Designing a minibinder against an Arthrobacter NUDIX hydrolase

The surface this binder covered on its target, a NUDIX hydrolase from Arthrobacter, was built from helices near the two ends of the chain and the strands beside them. Much of it was hydrophobic, with histidines and other polar groups mixed in.

Target sequence: MADQHAKGAMTAFSIPATSSLPAVGKVAIYILNGDLDKYITFTQPDFPEAGRQVPAGTIEDGETPPQAASRELQEETGLNRRISLFHFADSVYDMSRYKPEIQIRSWFLGVAEADDFPTGRWTQIERRADQPDIVAEFSWTEISFQEQLIAGHSDLLPVALHLAHSWSLNS

Starting binder, 81 residues: MKKKINPETQQKRSEESPEVHNFAIALMAELFKEYGYDKELDKYIREIMRIAFTSEESDEEIIEKLRELAEEYIEKAKERQ

Predicted starting complex, target first:
């Protein structure tokens, strides 16, 4: 029993050996609040089919995963100061339902201090020269394991929560 | 004497024994996916993390212990269904 679960878990977090789809490096970021009962997510009101997501983005040429995570967090949420981000996991996600790629995801965990972000909801607007603005509505979302975010964005949330709790008990 | 679980000890394990680190993370993720979140079973998760990130045993001994803990988790989870 344990061998089957361990074997399956290791396979789910590695690149499929037979895939012909291009592999794309991504970062994904969980920011938990100090009480460890909420995390930052966003939606796009003009494109509800995009679903609820966590801050995430492509690792650019010449970036390390930590550099990409810090950049994406700042760009997407509007954060104007550093939060310590810990690279706690890697995973492989088959994105083929949405586009022809395999994502190699580097997962980061941070715990926000009281003044890092607004306490409720806030909006980030990306202006584009010849296209409509992109509106992202960010919020502190209750941590729930019965609800799933789009494209596996909540897959490692229970692990992240346990890590954060362990860190707080040992400090 | 137990070492503390914190970002530094986890990072050290990730660098020195990436197979152990990655196995533990994947194992916990699969347990949560398969059986959900159950507070009464948290003691098994805490022990998995402690062994995976702080034990000074060999990688093989650590992985074997993690498998045993996962089997106990699974048995208890099935009894609670």
């Amino acid at each position: 029993m344990a061998d089957q679960h361990a074997k399956g878990a290791m396979t789910a977090f590695s690149i499929p050996a037979t895939s012909s789809l291009p592999a794309v490096g991504k970062v994904a970021i969980y920011i938990l609040n100090g009480d460890l009962d909420k995390y930052i997510t966003f939606t796009q009101p003009d494109f509800p089919e995009a679903g609820r997501q966590v801050p995430a983005g492509t690792i650019e040429d010449g970036e390390t995963p930590p550099q990409a995570a810090s950049r994406e967090l700042q760009e997407e949420t509007g954060l104007n100061r550093r939060i310590s981000l810990f690279h706690f996991a890697d995973s492989v996600y088959d994105m083929s339902r949405y586009k022809p790629e395999i994502q190699i995801r580097s997962w980061f965990l941070g715990v926000a201090e009281a003044d890092d972000f607004p306490t409720g909801r806030w909006t980030q607007i990306e202006r584009r020269a010849d296209q409509p603005d992109i509106v992202a509505e960010f919020s502190w979302t209750e941590i729930s394991f019965q609800e799933q975010l789009i494209a596996g964005h909540s897959d490692l949330l229970p692990v992240a929560l346990h890590l954060a709790h362990s860190w707080s008990l040992n400090s | 004497m137990k070492k503390k679980i914190n970002p530094e000890t986890q990072q050290k394990r990730s660098e020195e024994s990436p197979e152990v680190h990655n196995f533990a993370i994947a194992l916990m993720a699969e347990l949560f996916k398969e059986y959900g979140y159950d507070k009464e079973l948290d003691k098994y998760i805490r022990e998995i993390m402690r062994i995976a990130f702080t034990s000074e045993e060999s990688d093989e001994e650590i992985i074997e212990k993690l498998r045993e803990l996962a089997e106990e988790y699974i048995e208890k989870a099935k009894e609670r269904q």

At the start, the binder's first helix lay against target F86 and W167. Its second ran across target A9, F13 and V159, its third met target H162 and L163, and its fourth reached the target's N-terminus. All structures and binding changes here were computed, and none was checked by experiment. Edits refer to the binder, and each design was made from, and compared with, the best so far: the incumbent.

1. Q10N with R67E scored far below the starting design. In helix 1, the shorter asparagine kept target F86 and hydrogen-bonded to W167, but no longer reached L163. In helix 4, reversing the charge removed a salt bridge to target D3. The binder also shifted and lost the hydrogen bond from its D42 to target H162. Either edit could have been responsible.

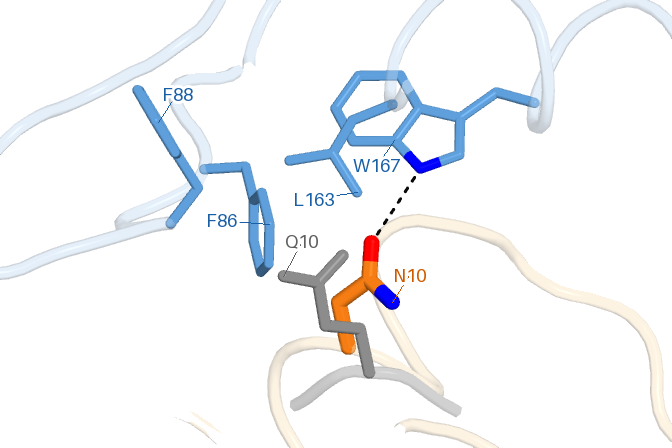
Q10N near target F86, F88, L163 and W167, with the old side chain in gray, the new one in orange and target residues in blue. Only one of the repeated predictions is pictured each time, with dashes for its possible hydrogen bonds; the discussion ignores those that don't recur across predictions.

2. F23Q and A70L together were expected to reduce affinity sharply. The ring at position 23, in helix 2, had rested against target A6, whereas glutamine found no lasting partner. Position 70, in helix 4, only grazed the target with either side chain. The binder moved, perhaps from losing the ring or accommodating a bulkier leucine.

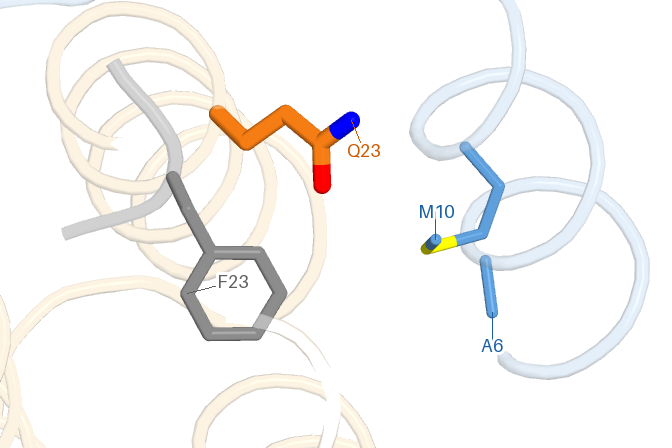
F23Q with target A6 and M10.

3. With S14K, predicted affinity increased. Serine at this helix 1 position had made no consistent contact, but lysine hydrogen-bonded to both the backbone and side chain of target H87. Its length probably let it deliver a donor to a strand that serine could not reach. Binder M49 also picked up target S166. This design became the incumbent.

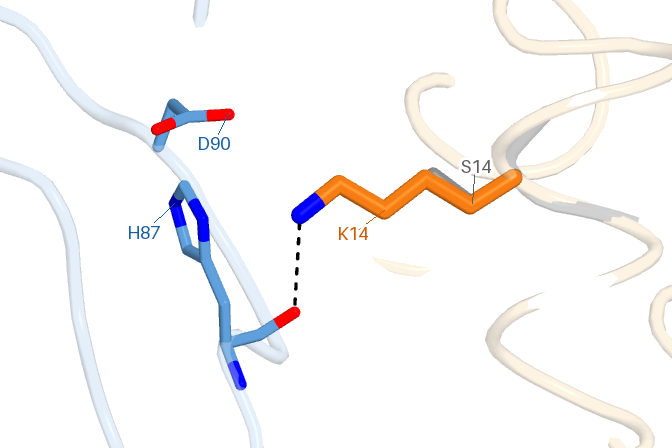
S14K with target H87 and D90.

4. Q11E was expected to hurt binding badly. The glutamine, in helix 1, had only brushed target F86, yet with glutamate the complex could not be modelled with confidence. A negative charge beside that hydrophobic ring may be costly, but such a faint contact does not explain so large a change.

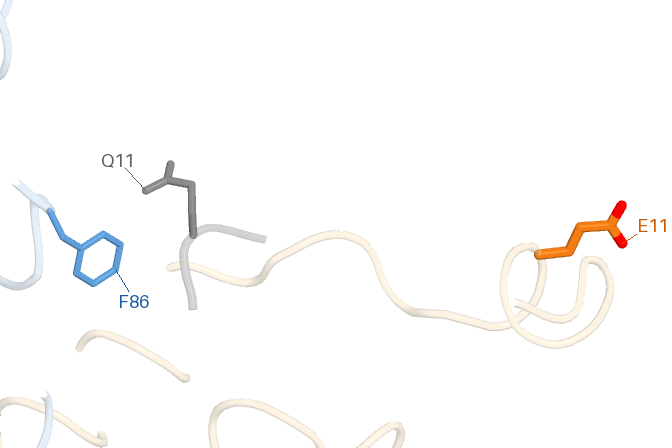
Q11E near target F86, with the variant laid onto the earlier design's pose.

5. Predicted binding was reduced by P7F with D42E. Phenylalanine in helix 1 met the same target rings as proline had, F86 and W167, so it gained no new partner. In helix 3, the longer glutamate lost aspartate's hydrogen bond to target H162, suggesting that reach mattered as well as charge. Binder I25 also slipped off target V159.

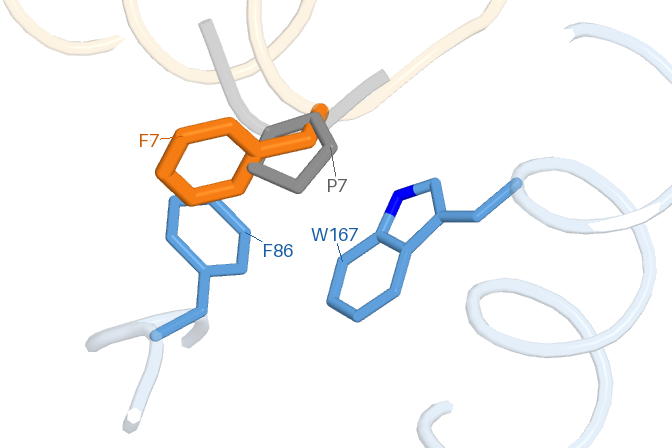
P7F beside target F86 and W167.

6. The pair E30V and F32E, both in helix 2, scored far below the incumbent. Valine kept target A9 but let go of G8. Binder F32 had nestled against target P158, V159 and H162; glutamate kept P158 and hydrogen-bonded to H162, but lost V159. Binder Y37 and F53 lost their contacts too. A charge probably substituted poorly for a ring on this greasy patch, though the valine may have contributed.

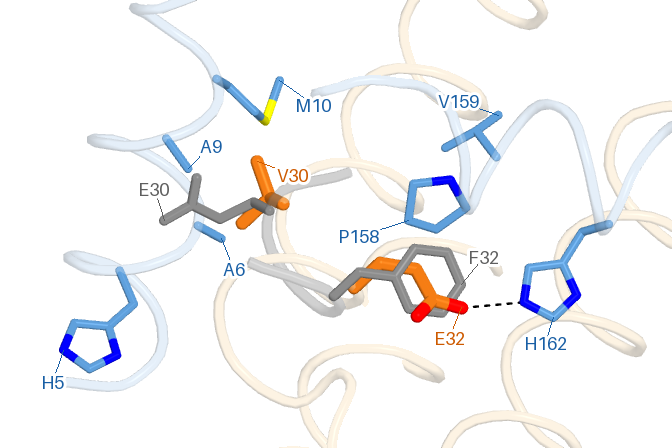
F32E and E30V with target residues including A9, P158, V159 and H162.

7. Predicted affinity decreased when A70R and I74F were combined in helix 4. Position 70 had no stable target partner before or after. Isoleucine 74 had leaned on target H5, but phenylalanine did not, and the binder changed position. The added bulk at either site may have disturbed how this helix sat.

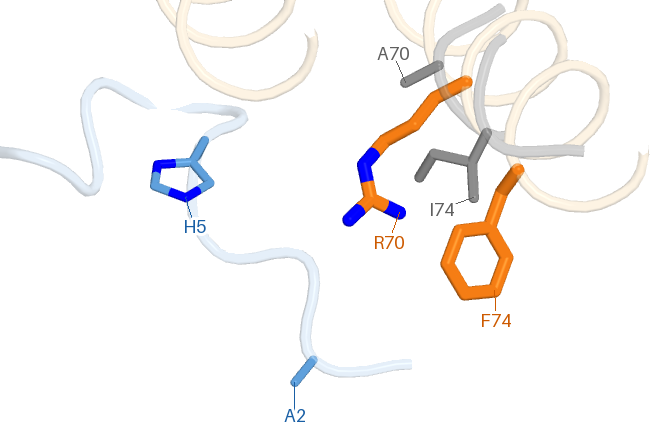
A70R and I74F near target A2 and H5.

8. P7R with Q10M was expected to enhance affinity. Arginine kept proline's contact with target W167 and traded F86 for a hydrogen bond to S84. Where glutamine had touched only F86, methionine lay against target F86, L163 and W167, a cluster plausibly suited to its flexible, nonpolar chain. Elsewhere, binder H21 gained a hydrogen bond to the backbone of target F88. Neither edit could be credited alone, and both were carried forward with S14K.

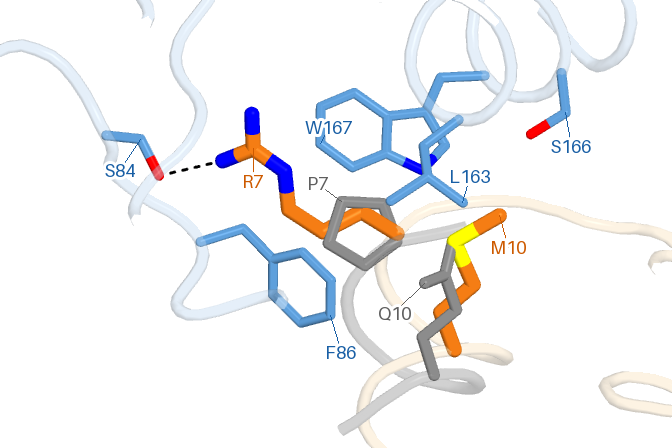
Q10M and P7R among target S84, F86, L163, S166 and W167.

9. F32V alone produced a large decrease in predicted affinity. Valine held target P158 but fell short of V159 and H162, which phenylalanine had covered. The binder shifted, and its M10 came away from target W167. Since valine is also hydrophobic, this site seemed to need the ring's size and shape, in keeping with design 6.

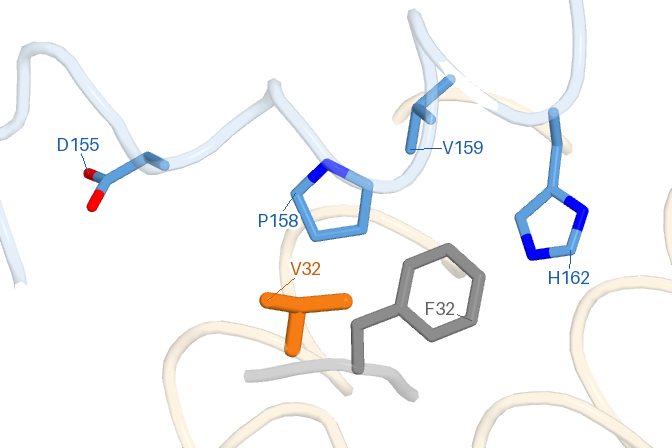
F32V with target D155, P158, V159 and H162.

10. M49R and F53I, both in helix 3, were expected to hurt considerably. Methionine had lain against target H162 and L163, which arginine merely skimmed, and isoleucine lost phenylalanine's hold on L163. Binder K4, I5 and Y37 also lost contacts. Adding a charge while shrinking a hydrophobic neighbor probably loosened the fit along this target helix.

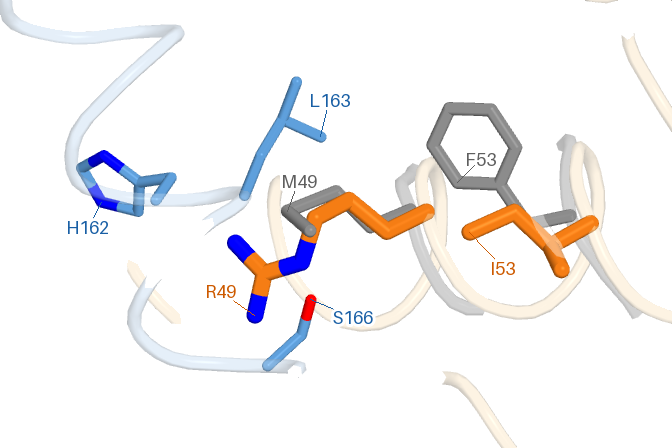
M49R and F53I facing target H162, L163 and S166.

11. Predicted binding was essentially unchanged by R67K. In this incumbent the arginine only brushed target A6, while lysine formed a salt bridge with target D3. That bridge brought no evident benefit, perhaps because exposed charges are already well satisfied by water. Binder I25 also lost target L163. The incumbent stayed.

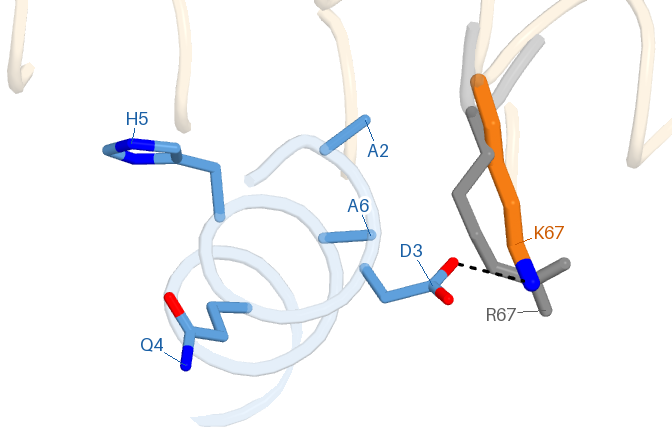
R67K beside target residues A2 through A6.

12. E30K scored about level with the incumbent. Glutamate had been at the fringe of target A9, and lysine made no persistent contact. Tolerance of a full charge reversal suggested that this helix 2 position contributed little electrostatically. The edit was not kept.

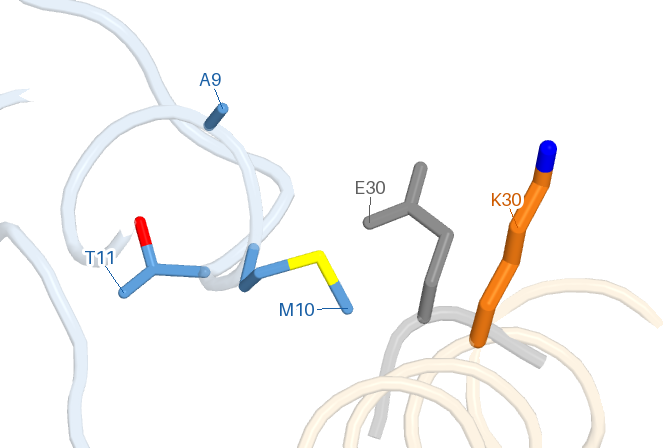
E30K near target A9, M10 and T11.

13. H21V with E30L was expected to reduce affinity. Leucine settled against target A9, M10 and F13, more of the surface than glutamate had reached. Valine, also in helix 2, could not replace histidine's hydrogen bond to the backbone of target F88. That loss may have outweighed the new hydrophobic contact, although leucine was never tested alone.

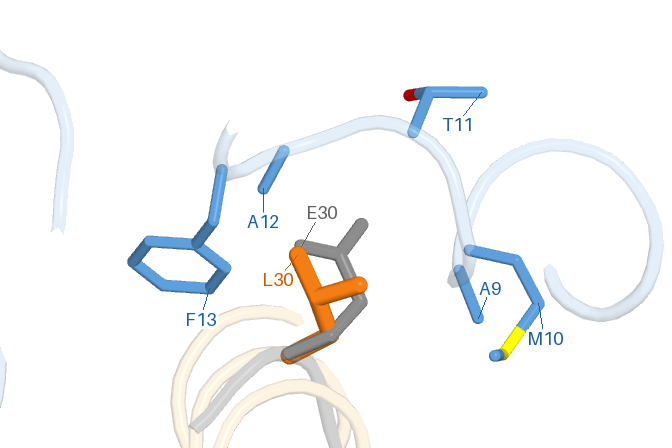
E30L with target A9, M10, T11, A12 and F13.

14. K4L plus F23Y left predicted affinity about where it was. In the binder's N-terminal loop, leucine touched target N170 much as lysine had. By now position 23 made no regular target contact, and tyrosine added none, so this conservative swap had little to disrupt. Neither edit was retained.

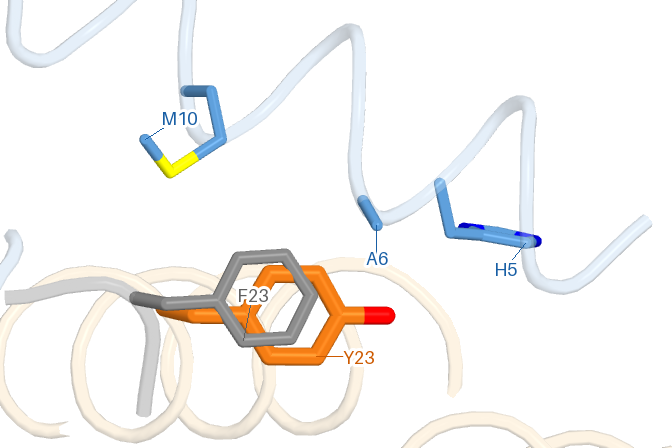
F23Y near target H5, A6 and M10.

15. K4Q was expected neither to help nor to hurt. Glutamine preserved lysine's contact with target N170 and added a hydrogen bond to its backbone, while binder I25 lost target L163. A bond between two chain ends, both probably mobile and exposed, may be worth little. Lysine remained.

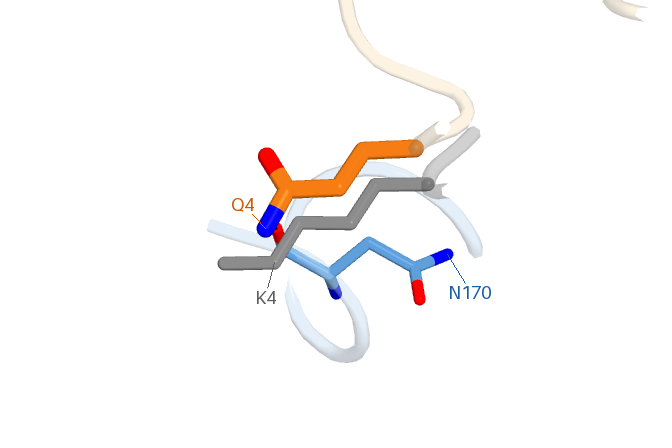
K4Q next to target N170.

16. Predicted binding was improved by I5L with H21Y. Isoleucine, in the N-terminal loop, had touched target S166 and made a backbone hydrogen bond to N170; leucine only hovered near these and W167. Tyrosine preserved histidine's hydrogen bond to the backbone of target F88 and also laid its ring against that residue. The contacts pointed to tyrosine as the likelier contributor, but no design separated the edits. Both entered the incumbent.

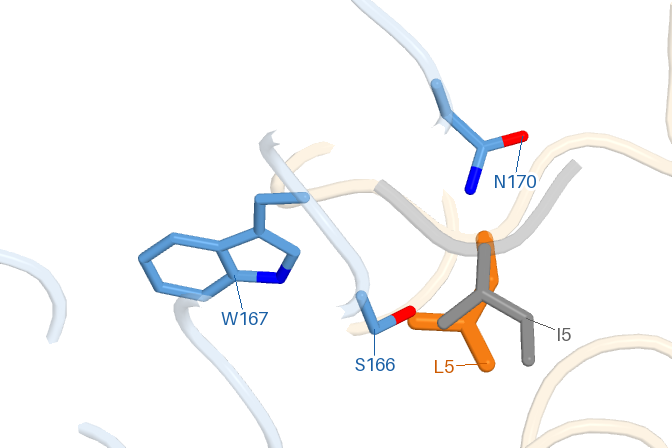
I5L with target S166, W167 and N170.

17. R67K, made on this new incumbent, again left predicted binding about the same. This time arginine had contacted target A2 and formed the salt bridge to D3, while lysine held neither. Gaining the bridge in design 11 and losing it here made similarly little difference, so it was probably dispensable. Arginine stayed.

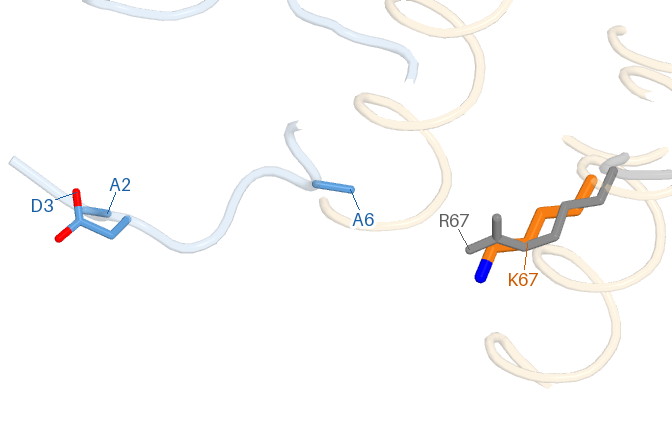
R67K with target A2, D3 and A6.

The best design overall was design 16, carrying I5L, P7R, Q10M, S14K and H21Y. Its predicted affinity was far above that of the start, and its interface was modelled with confidence.

Final binder: MKKKLNRETMQKRKEESPEVYNFAIALMAELFKEYGYDKELDKYIREIMRIAFTSEESDEEIIEKLRELAEEYIEKAKERQ

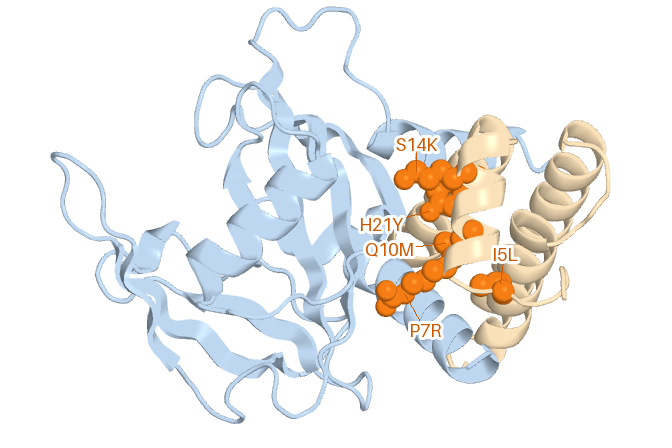
The whole final complex, with the target in pale blue, the binder in pale orange and side chains that differ from the start as orange spheres.

The predictions favored a binder that covered the target's C-terminal helix with large hydrophobic side chains. The clearest case was binder F32, over target P158, V159 and H162. Binder I25, M28, Y37, I45 and M49 completed that region, with the short aspartate at 42 hydrogen-bonding to target H162. At target F86, L163 and W167, the favored pairing was a flexible, nonpolar methionine at binder position 10 and an arginine at 7 reaching toward target S84.

Along the target's strand, the predictions favored side chains able to reach the backbone: lysine at binder position 14 for target H87, and a hydrogen-bonding aromatic at 21 for target F88. Binder positions 4, 30 and 67 tolerated some substitutions, and extra contacts there brought no demonstrated gain.

The edits to avoid, on these predictions, were shrinking binder F32 and placing glutamate at 11. With less certainty, because they came in pairs, the same went for charges at 32 or 49, shorter side chains at 10, 21 or 53, losing the ring at 23, lengthening D42, and extra bulk at 70 or 74.